The target is ankyrin repeat and IBR domain-containing protein 1-like, from Arthropoda.

Target sequence: MGSTSSKFKKNLQHGDEYAAMKIYQNTPELRKYFNPNSSYGESHHHNTSLHYAAKHGMKHLLRAFLNDLGGNPNKKNIFNETVLHCACHIIHNTNYSAQDRRAACVQLLIHWRGSKLSDGNREKIDLSAQDQVK

Starting minibinder sequence: MKEWAKKLIELLLKGAIETKDLRIRKIQAKPMLIVLEAAGPESDDDEKAEAVLERMAATDDPEEFQKNLEELKALIEKIMQ

Predicted complex (target, then binder):
């Protein structure tokens, strides 16, 4: 897991969706135990794997993190940016597929529902945090 | 329009790619529509913005797309005030 997990995280960070997905699909322990909520550390602005997946439009990995691995899309990096902010901040790309994947990431995040709360409603994306981002 | 939606739409519009490929330009309207529909239009200007976005997504004419984009920018500026 160690060097495979590190390689996976590096591919997420650098936006190599094909390489990241290949590792994810071929590594059962990663699909079961990977923690998408872990910070990449101070040198990487405390981004999580969710931030990078959203930033790069990795819709399938983002869905897996949210649905299968307990990903928390409300985590903030050092700039107080949520995962949704990263999905909306367009990385330059003239590719139709990349733009379509970004829209899918926005859809996933806006409609995300997490753990059930005491009032019977589920956790949802924290939309108030957007007021603090520039 | 709800404040969170204004912020996200502003980011999406600011980041819109300048390209002549109408397919790419049309798909850029999609995430803005997702945000606006999730927030729920609240004003006549919000409803107009939704209609403009729908026209942008539907048009096969690059010049018509550009006209709608400029209309959208003006509407969003007004909404942000």
């Amino acid at each position: 897991m160690g060097s495979t997990s590190s390689k996976f995280k590096k591919n997420l960070q650098h936006g190599d969706e094909y390489a990241a997905m290949k590792i994810y699909q071929n590594t059962p322990e990663l699909r079961k135990y990977f923690n998408p909520n872990s910070s990449y550390g101070e040198s990487h602005h405390h981004n999580t794997s969710l931030h990078y997946a959203a930033k790069h439009g990795m819709k399938h990995l983002l869905r897996a993190f949210l649905n299968d691995l307990g990903g928390n899309p409300n985590k903030k990096n050092i700039f107080n940016e949520t995962v949704l902010h990263c999905a909306c901040h367009i990385i330059h790309n003239t590719n139709y597929s990349a733009q379509d994947r970004r829209a899918a990431c926005v859809q996933l995040l806006i409609h995300w529902r997490g753990s059930k709360l005491s009032d019977g409603n589920r956790e949802k994306i924290d939309l108030s945090a957007q007021d603090q981002v520039k | 329009m709800k404040e969170w939606a204004k912020k996200l739409i502003e980011l999406l519009l600011k980041g819109a790619i300048e390209t002549k490929d109408l397919r790419i330009r049309k798909i850029q309207a999609k995430p803005m529509l997702i945000v606006l529909e999730a927030a729920g239009p609240e004003s006549d200007d919000d409803e107009k913005a939704e209609a403009v976005l729908e026209r942008m997504a539907a048009t096969d004419d690059p010049e018509e797309f550009q006209k709608n984009l400029e209309e959208l920018k003006a509407l969003i500026e007004k909404i942000m005030q």

Every structure and binding outcome described here is a computational prediction, not a measurement.

## Candidate 1: Pro31Phe

Pro31Phe, in helix 2 of the starting binder, is predicted to impair binding severely. The compact proline rests against Ala103 on a target helix, whereas the phenylalanine variant cannot be placed reliably on the target. A likely reason is that this close approach between helices accommodates a longer side chain poorly. The starting design remains the current lead.

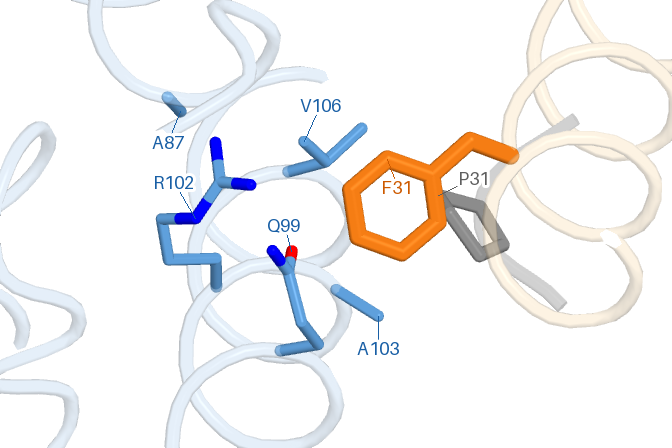
Pro31Phe is shown with target Ala87, Gln99, Arg102, Ala103 and Val106, with the old side chain in gray, the new one in orange and target residues in blue. In every panel, a dashed line is a polar contact in that particular model; only those that persist from model to model count as bonds in the text.

## Candidate 2: Leu12Ala

Leu12Ala, in binder helix 1, is computed to be unfavorable. Leucine lies against target Cys88, which alanine hardly reaches. New contacts from binder Gln28 to target Ile90 and from binder Ile34 to target Val106 do not compensate. The nonpolar contact that leucine offers the cysteine appears to matter, and Leu12 is retained.

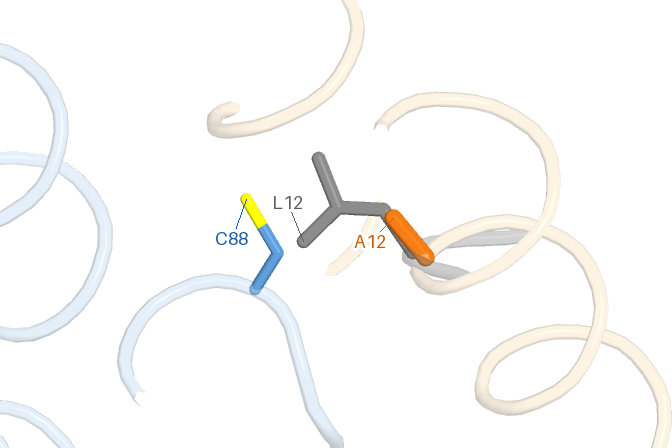
Leu12Ala is shown with target Cys88.

## Candidate 3: Ile17Phe

Ile17Phe, in the loop between binder helices 1 and 2, gives a large predicted gain. Isoleucine touches target Thr94, but phenylalanine has no consistent partner on the target. Binder Lys7 also loses its contact with target Gln130, binder Ile34 leaves target Ala103, and the salt bridge between binder Lys30 and target Asp100 disappears.

These changes do not explain the gain. The aromatic ring may act indirectly, perhaps by influencing the shape of the binder's loop. This candidate becomes the current lead.

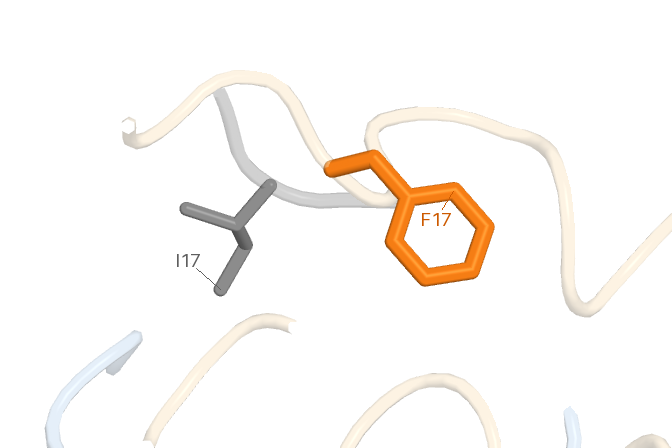
Ile17Phe is shown with the old binder laid onto the new pose and no target residue near enough to be drawn.

## Candidate 4: Gln28Asn

Shortening a helix 2 side chain with Gln28Asn causes a large predicted loss. Glutamine lies against target Gln99, while asparagine only grazes that residue and target Ile90. Both side chains end in an amide, so reach and geometry probably matter here beyond polarity alone. The mutation is not kept.

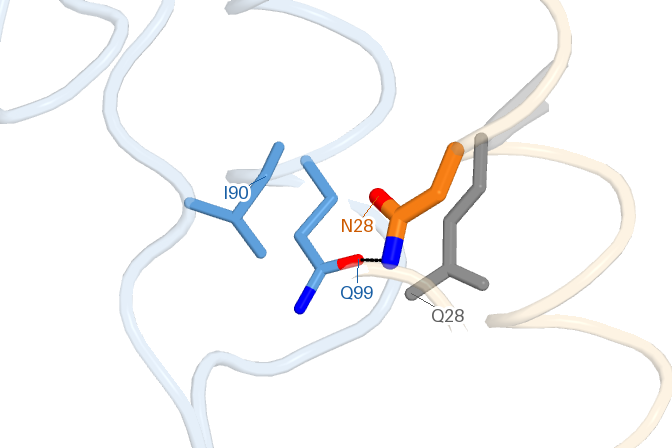
Gln28Asn is shown with target Ile90 and Gln99.

## Candidate 5: Ile24Arg and Val35Thr

Together, Ile24Arg and Val35Thr in binder helix 2 are computed to be strongly unfavorable. In the current lead, Ile24 contacts target Tyr96 and Val35 contacts target Ile110. The double mutant yields no dependable binding arrangement.

One mutation introduces a charge beside an aromatic ring, and the other replaces a methyl group with a hydroxyl beside an aliphatic side chain. Either could disturb nonpolar packing, but their effects cannot be separated. Neither is carried forward.

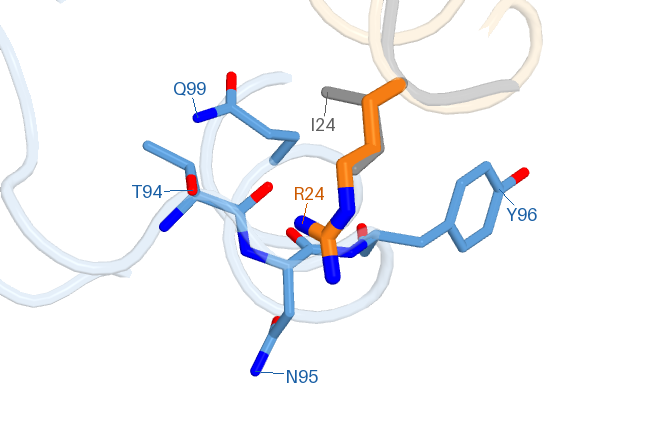
Ile24Arg is shown with target Thr94, Asn95, Tyr96 and Gln99, with the variant laid onto the earlier design's pose.

## Candidate 6: Gln28Ser

Gln28Ser is predicted to impair binding. Serine gives up the contact with target Gln99, only brushes target Ile90, and the binder shifts on the target. Binder Leu12 now meets target Ile90, and the salt bridge from binder Lys30 to target Asp100 returns. Binder Ile27 trades target Asp100 for Arg102, while binder Pro31 loses target Val106.

As with asparagine, the side chain seems too short to replace glutamine. Serine's predicted penalty is smaller, however, so length alone does not set the size of the loss. Gln28 stays.

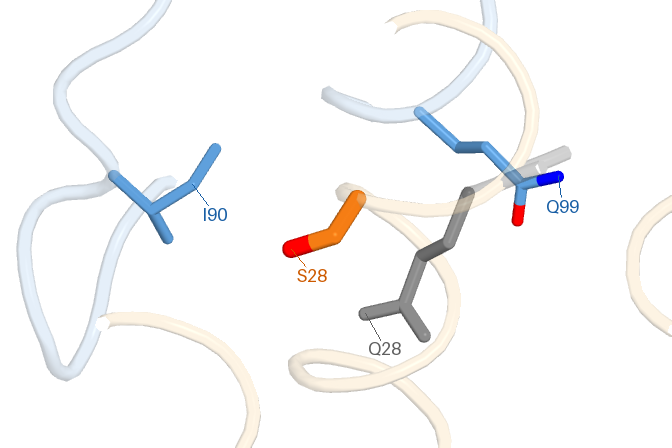
Gln28Ser is shown with target Ile90 and Gln99.

## Candidate 7: Gly15Ala

For the binder loop mutation Gly15Ala, the result is a large predicted loss. Glycine makes only marginal contact with target Ile90, and alanine sits more fully against it, so the added contact does not account for the outcome. Glycine can adopt backbone angles that are costly for other residues, and the loop may depend on that freedom. The current lead is unchanged.

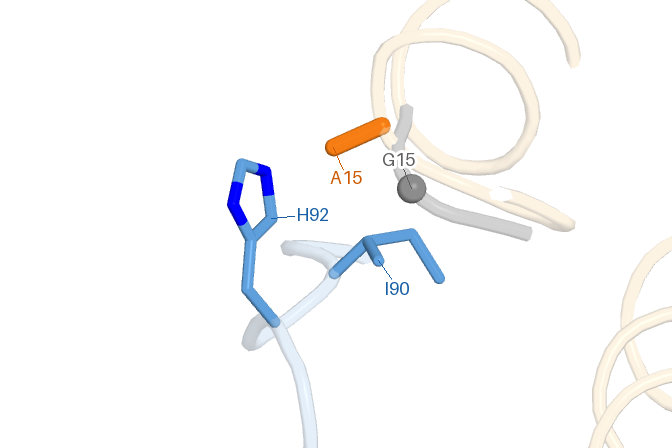
Gly15Ala is shown with target Ile90 and His92.

## Candidate 8: Pro31Glu

Pro31Glu is computed to be highly unfavorable. In the current lead, the proline in helix 2 contacts target Ala103 and Val106. With glutamate, the binder's placement becomes uncertain. A carboxylate is a poor match for these nonpolar residues, and the similar result with phenylalanine suggests that proline's compact shape also matters. Pro31 is retained.

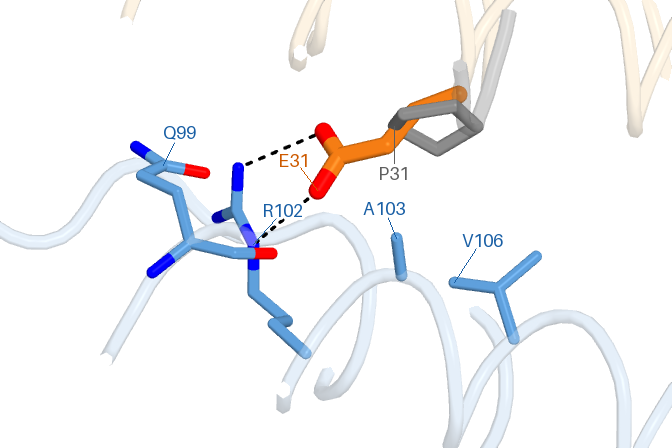
Pro31Glu is shown with target Gln99, Arg102, Ala103 and Val106.

## Candidate 9: Leu12Ile

A predicted loss follows Leu12Ile in binder helix 1. Both isomers contact target Cys88, so the contacts offer no clear explanation. Isoleucine branches closer to the backbone, which may alter the fit or suit the helix less well. Taken with the alanine result, this suggests a preference for leucine's particular shape, and the mutation is dropped.

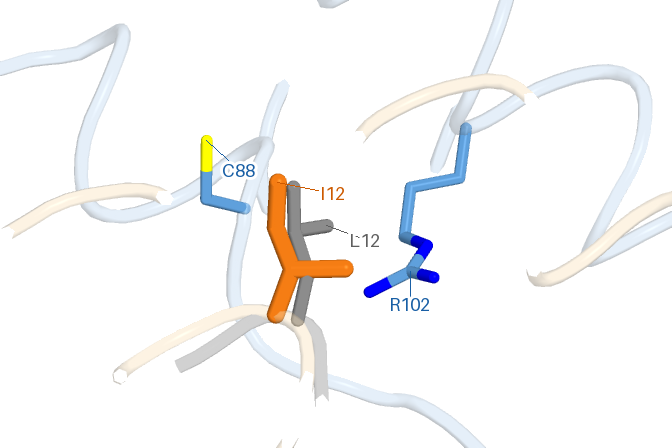
Leu12Ile is shown with target Cys88 and Arg102.

## Candidate 10: Leu8Ala and Leu12Phe

Combining Leu8Ala with Leu12Phe in helix 1 is predicted to impair binding greatly. Leu8 covers target Leu84 and Cys88, whereas alanine only skims target His85 and Cys88. At position 12, phenylalanine contacts target Ile90 in place of Cys88.

The binder moves, so that its Leu11 loses target Cys88 and its Ile24 and Ile27 both lose target Tyr96. Binder Trp4 gains a contact with target Leu84 and a backbone hydrogen bond to target His85, and binder Lys7 hydrogen-bonds to the backbone of target Phe79. These additions apparently cannot offset the disrupted packing on both helices. Neither mutation can be blamed alone, and both are discarded.

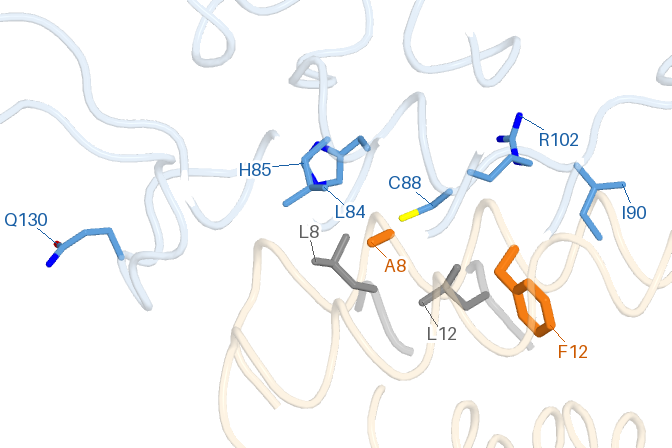
Leu8Ala and Leu12Phe are shown with target Leu84, His85, Cys88, Ile90, Arg102 and Gln130.

## Candidate 11: Arg23Gln

Arg23Gln, in binder helix 2, leaves predicted binding essentially unchanged. Arginine and glutamine both lie against target Tyr96, which suggests that this contact does not need a positive charge. The current lead keeps Arg23.

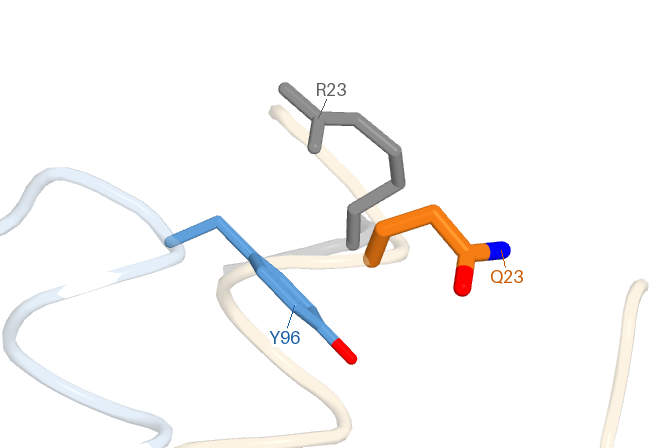
Arg23Gln is shown with target Tyr96.

## Candidate 12: Val35Ile

Val35Ile is predicted to improve binding. Valine at this helix 2 position contacts target Ile110, while isoleucine contacts Val106, one turn away on the same target helix. Binder Leu8 also gains a contact with target His85. The extra carbon keeps the side chain nonpolar and may let it fit this hydrophobic surface more closely. The candidate, carrying Ile17Phe and Val35Ile, becomes the current lead.

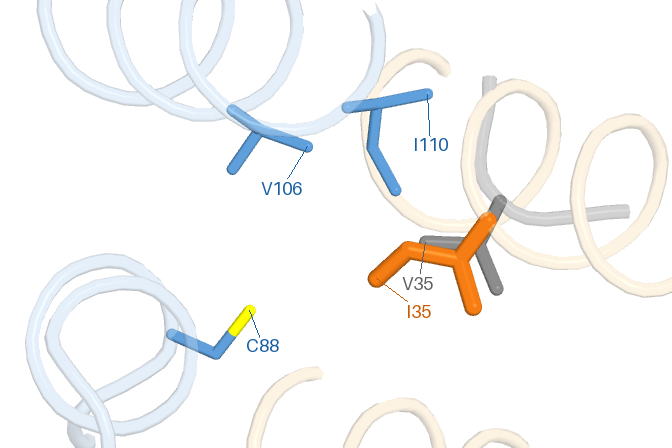
Val35Ile is shown with target Cys88, Val106 and Ile110.

## Candidate 13: Leu8Pro

Leu8Pro is computed to be very unfavorable. Leucine spans target Leu84, His85 and Cys88, but proline reaches only Leu84 and His85. Binder Leu12 loses target Arg102, and binder Ile34 loses target Ile110. In exchange, binder Ile24 meets target Gln99 and the salt bridge from binder Lys30 to target Asp100 forms again.

Proline lacks the backbone NH needed for helical hydrogen bonding, so it may distort helix 1 as well as uncover the cysteine. The mutation is not adopted.

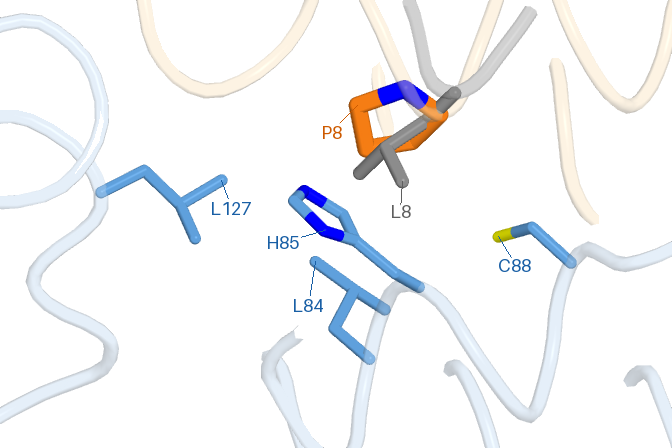
Leu8Pro is shown with target Leu84, His85, Cys88 and Leu127.

## Candidate 14: Trp4Pro and Ile27Val

Trp4Pro in helix 1 and Ile27Val in helix 2 jointly produce a predicted gain. Tryptophan contacts target Leu127 and Ser128 and hydrogen-bonds to the Leu127 backbone. Proline gives up that bond but keeps both contacts and adds target Ala129. At position 27, valine preserves isoleucine's contacts with target Tyr96, Gln99 and Asp100.

Proline is generally better tolerated near the start of a helix than farther in, which may distinguish position 4 from position 8. The gain cannot be assigned to either mutation alone, and both enter the current lead.

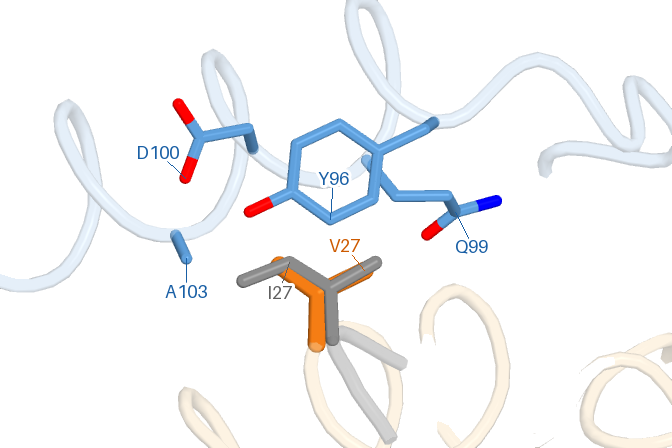
Ile27Val is shown with target Tyr96, Gln99, Asp100 and Ala103.

## Candidate 15: Gln28Arg

With Gln28Arg, the predicted loss is large. Arginine retains glutamine's contact with target Gln99 and adds hydrogen bonds to that residue and to the backbone of target Ile91. It also brings a positive charge close to target Arg102, while binder Leu12 loses its contact with Arg102 and binder Lys14 loses target Ile90.

Charge repulsion and disturbed packing plausibly outweigh the new hydrogen bonds. Glutamine, which reaches target Gln99 without carrying a charge, is retained.

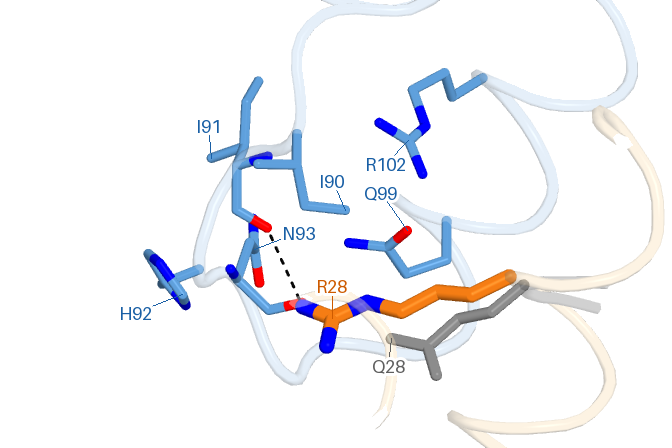
Gln28Arg is shown with target Ile90, Ile91, His92, Asn93, Gln99 and Arg102.

## Candidate 16: Leu8Tyr

Leu8Tyr is computed to be about neutral. Tyrosine keeps leucine's contacts with target Leu84, His85 and Cys88, extends to target Leu127 and hydrogen-bonds to target Thr82. Binder Glu18 also gains a hydrogen bond to the backbone of target Asn93. This helix 1 position evidently has room for an aromatic ring, but the extra interactions bring no net predicted benefit. The current lead keeps Leu8.

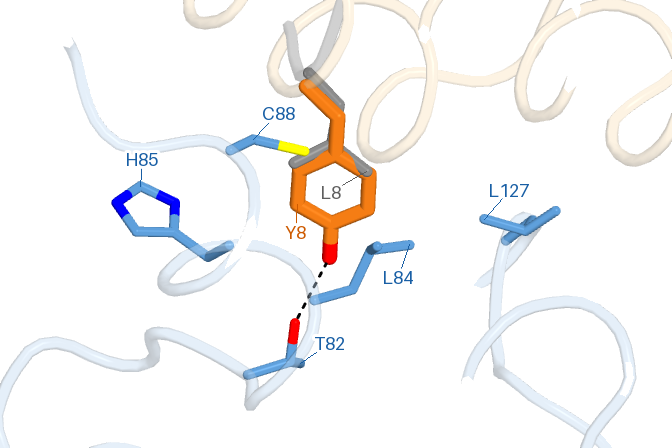
Leu8Tyr is shown with target Thr82, Leu84, His85, Cys88 and Leu127.

## Candidate 17: Leu8His and Ile34Arg

The pair Leu8His and Ile34Arg is predicted to impair binding markedly. In helix 1, histidine keeps leucine's contacts with target Leu84 and Cys88 but loses His85. In helix 2, isoleucine rests against target Val106 and Ile110, whereas arginine makes only glancing contact with target Gln107 and Ile110. Binder Lys2 gains a contact with target Ser128.

Both mutations put polar side chains against largely nonpolar surfaces, a plausible cause of the loss, although their separate contributions are unknown. Neither is kept.

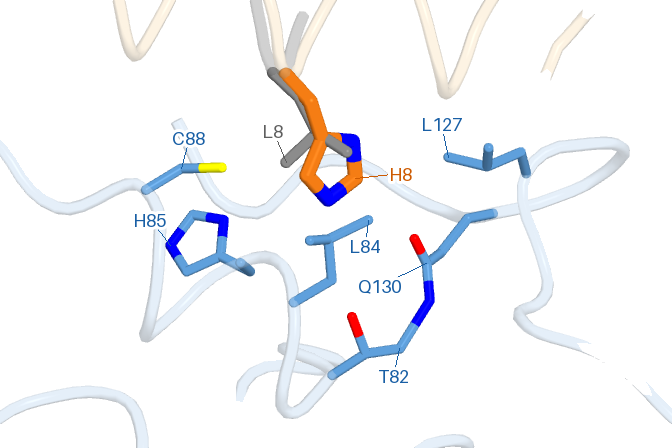
Leu8His is shown with target Thr82, Leu84, His85, Cys88, Leu127 and Gln130.

## Final design

The best design overall is candidate 14, which carries Trp4Pro, Ile17Phe, Ile27Val and Val35Ile. It shows a large predicted gain over the starting binder, and its interface is modelled with confidence.

Final sequence: MKEPAKKLIELLLKGAFETKDLRIRKVQAKPMLIILEAAGPESDDDEKAEAVLERMAATDDPEEFQKNLEELKALIEKIMQ

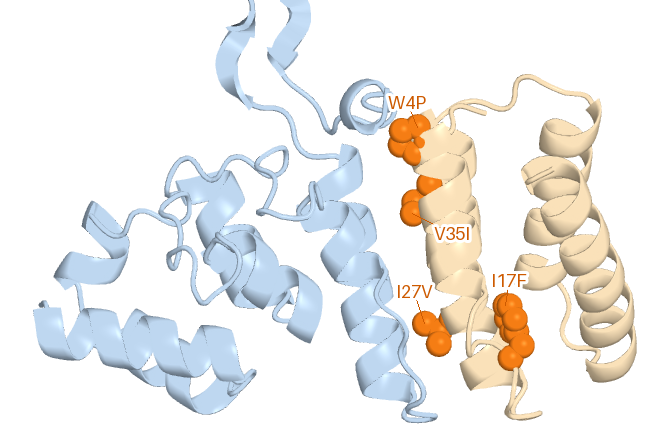
The final complex is shown with the target in pale blue, the binder in pale orange and the side chains that differ from the start as orange spheres.

## What the predictions favor

On helix 1, the predictions favor nonpolar coverage of target Leu84, His85 and Cys88 by binder positions 8, 11 and 12. Position 8 accepts leucine or tyrosine but not proline, and position 12 prefers leucine to alanine or isoleucine. Proline at position 4 fits against target residues 127 to 129, although its benefit is seen only together with Val27. In the binder loop, Gly15 and Phe17 are favored for reasons that direct contacts do not explain.

On helix 2, binder Ile24 and Val27 provide aliphatic contacts with target Tyr96, and arginine or glutamine serves at position 23. Position 28 favors glutamine, which is neutral and long enough to reach target Gln99. Compact Pro31 suits target Ala103 and Val106, while binder Ile34, Ile35 and Ala38 cover the hydrophobic stretch formed by target Val106 and Ile110.

The predictions argue against bulk or charge at position 31, shorter side chains at position 28 and a positive charge near target Arg102. Paired mutations also suggest caution with polar replacements at the nonpolar contacts. Extra hydrogen bonds and the salt bridge to target Asp100 do not reliably accompany better predicted binding, so well-fitted nonpolar packing appears to be the higher priority.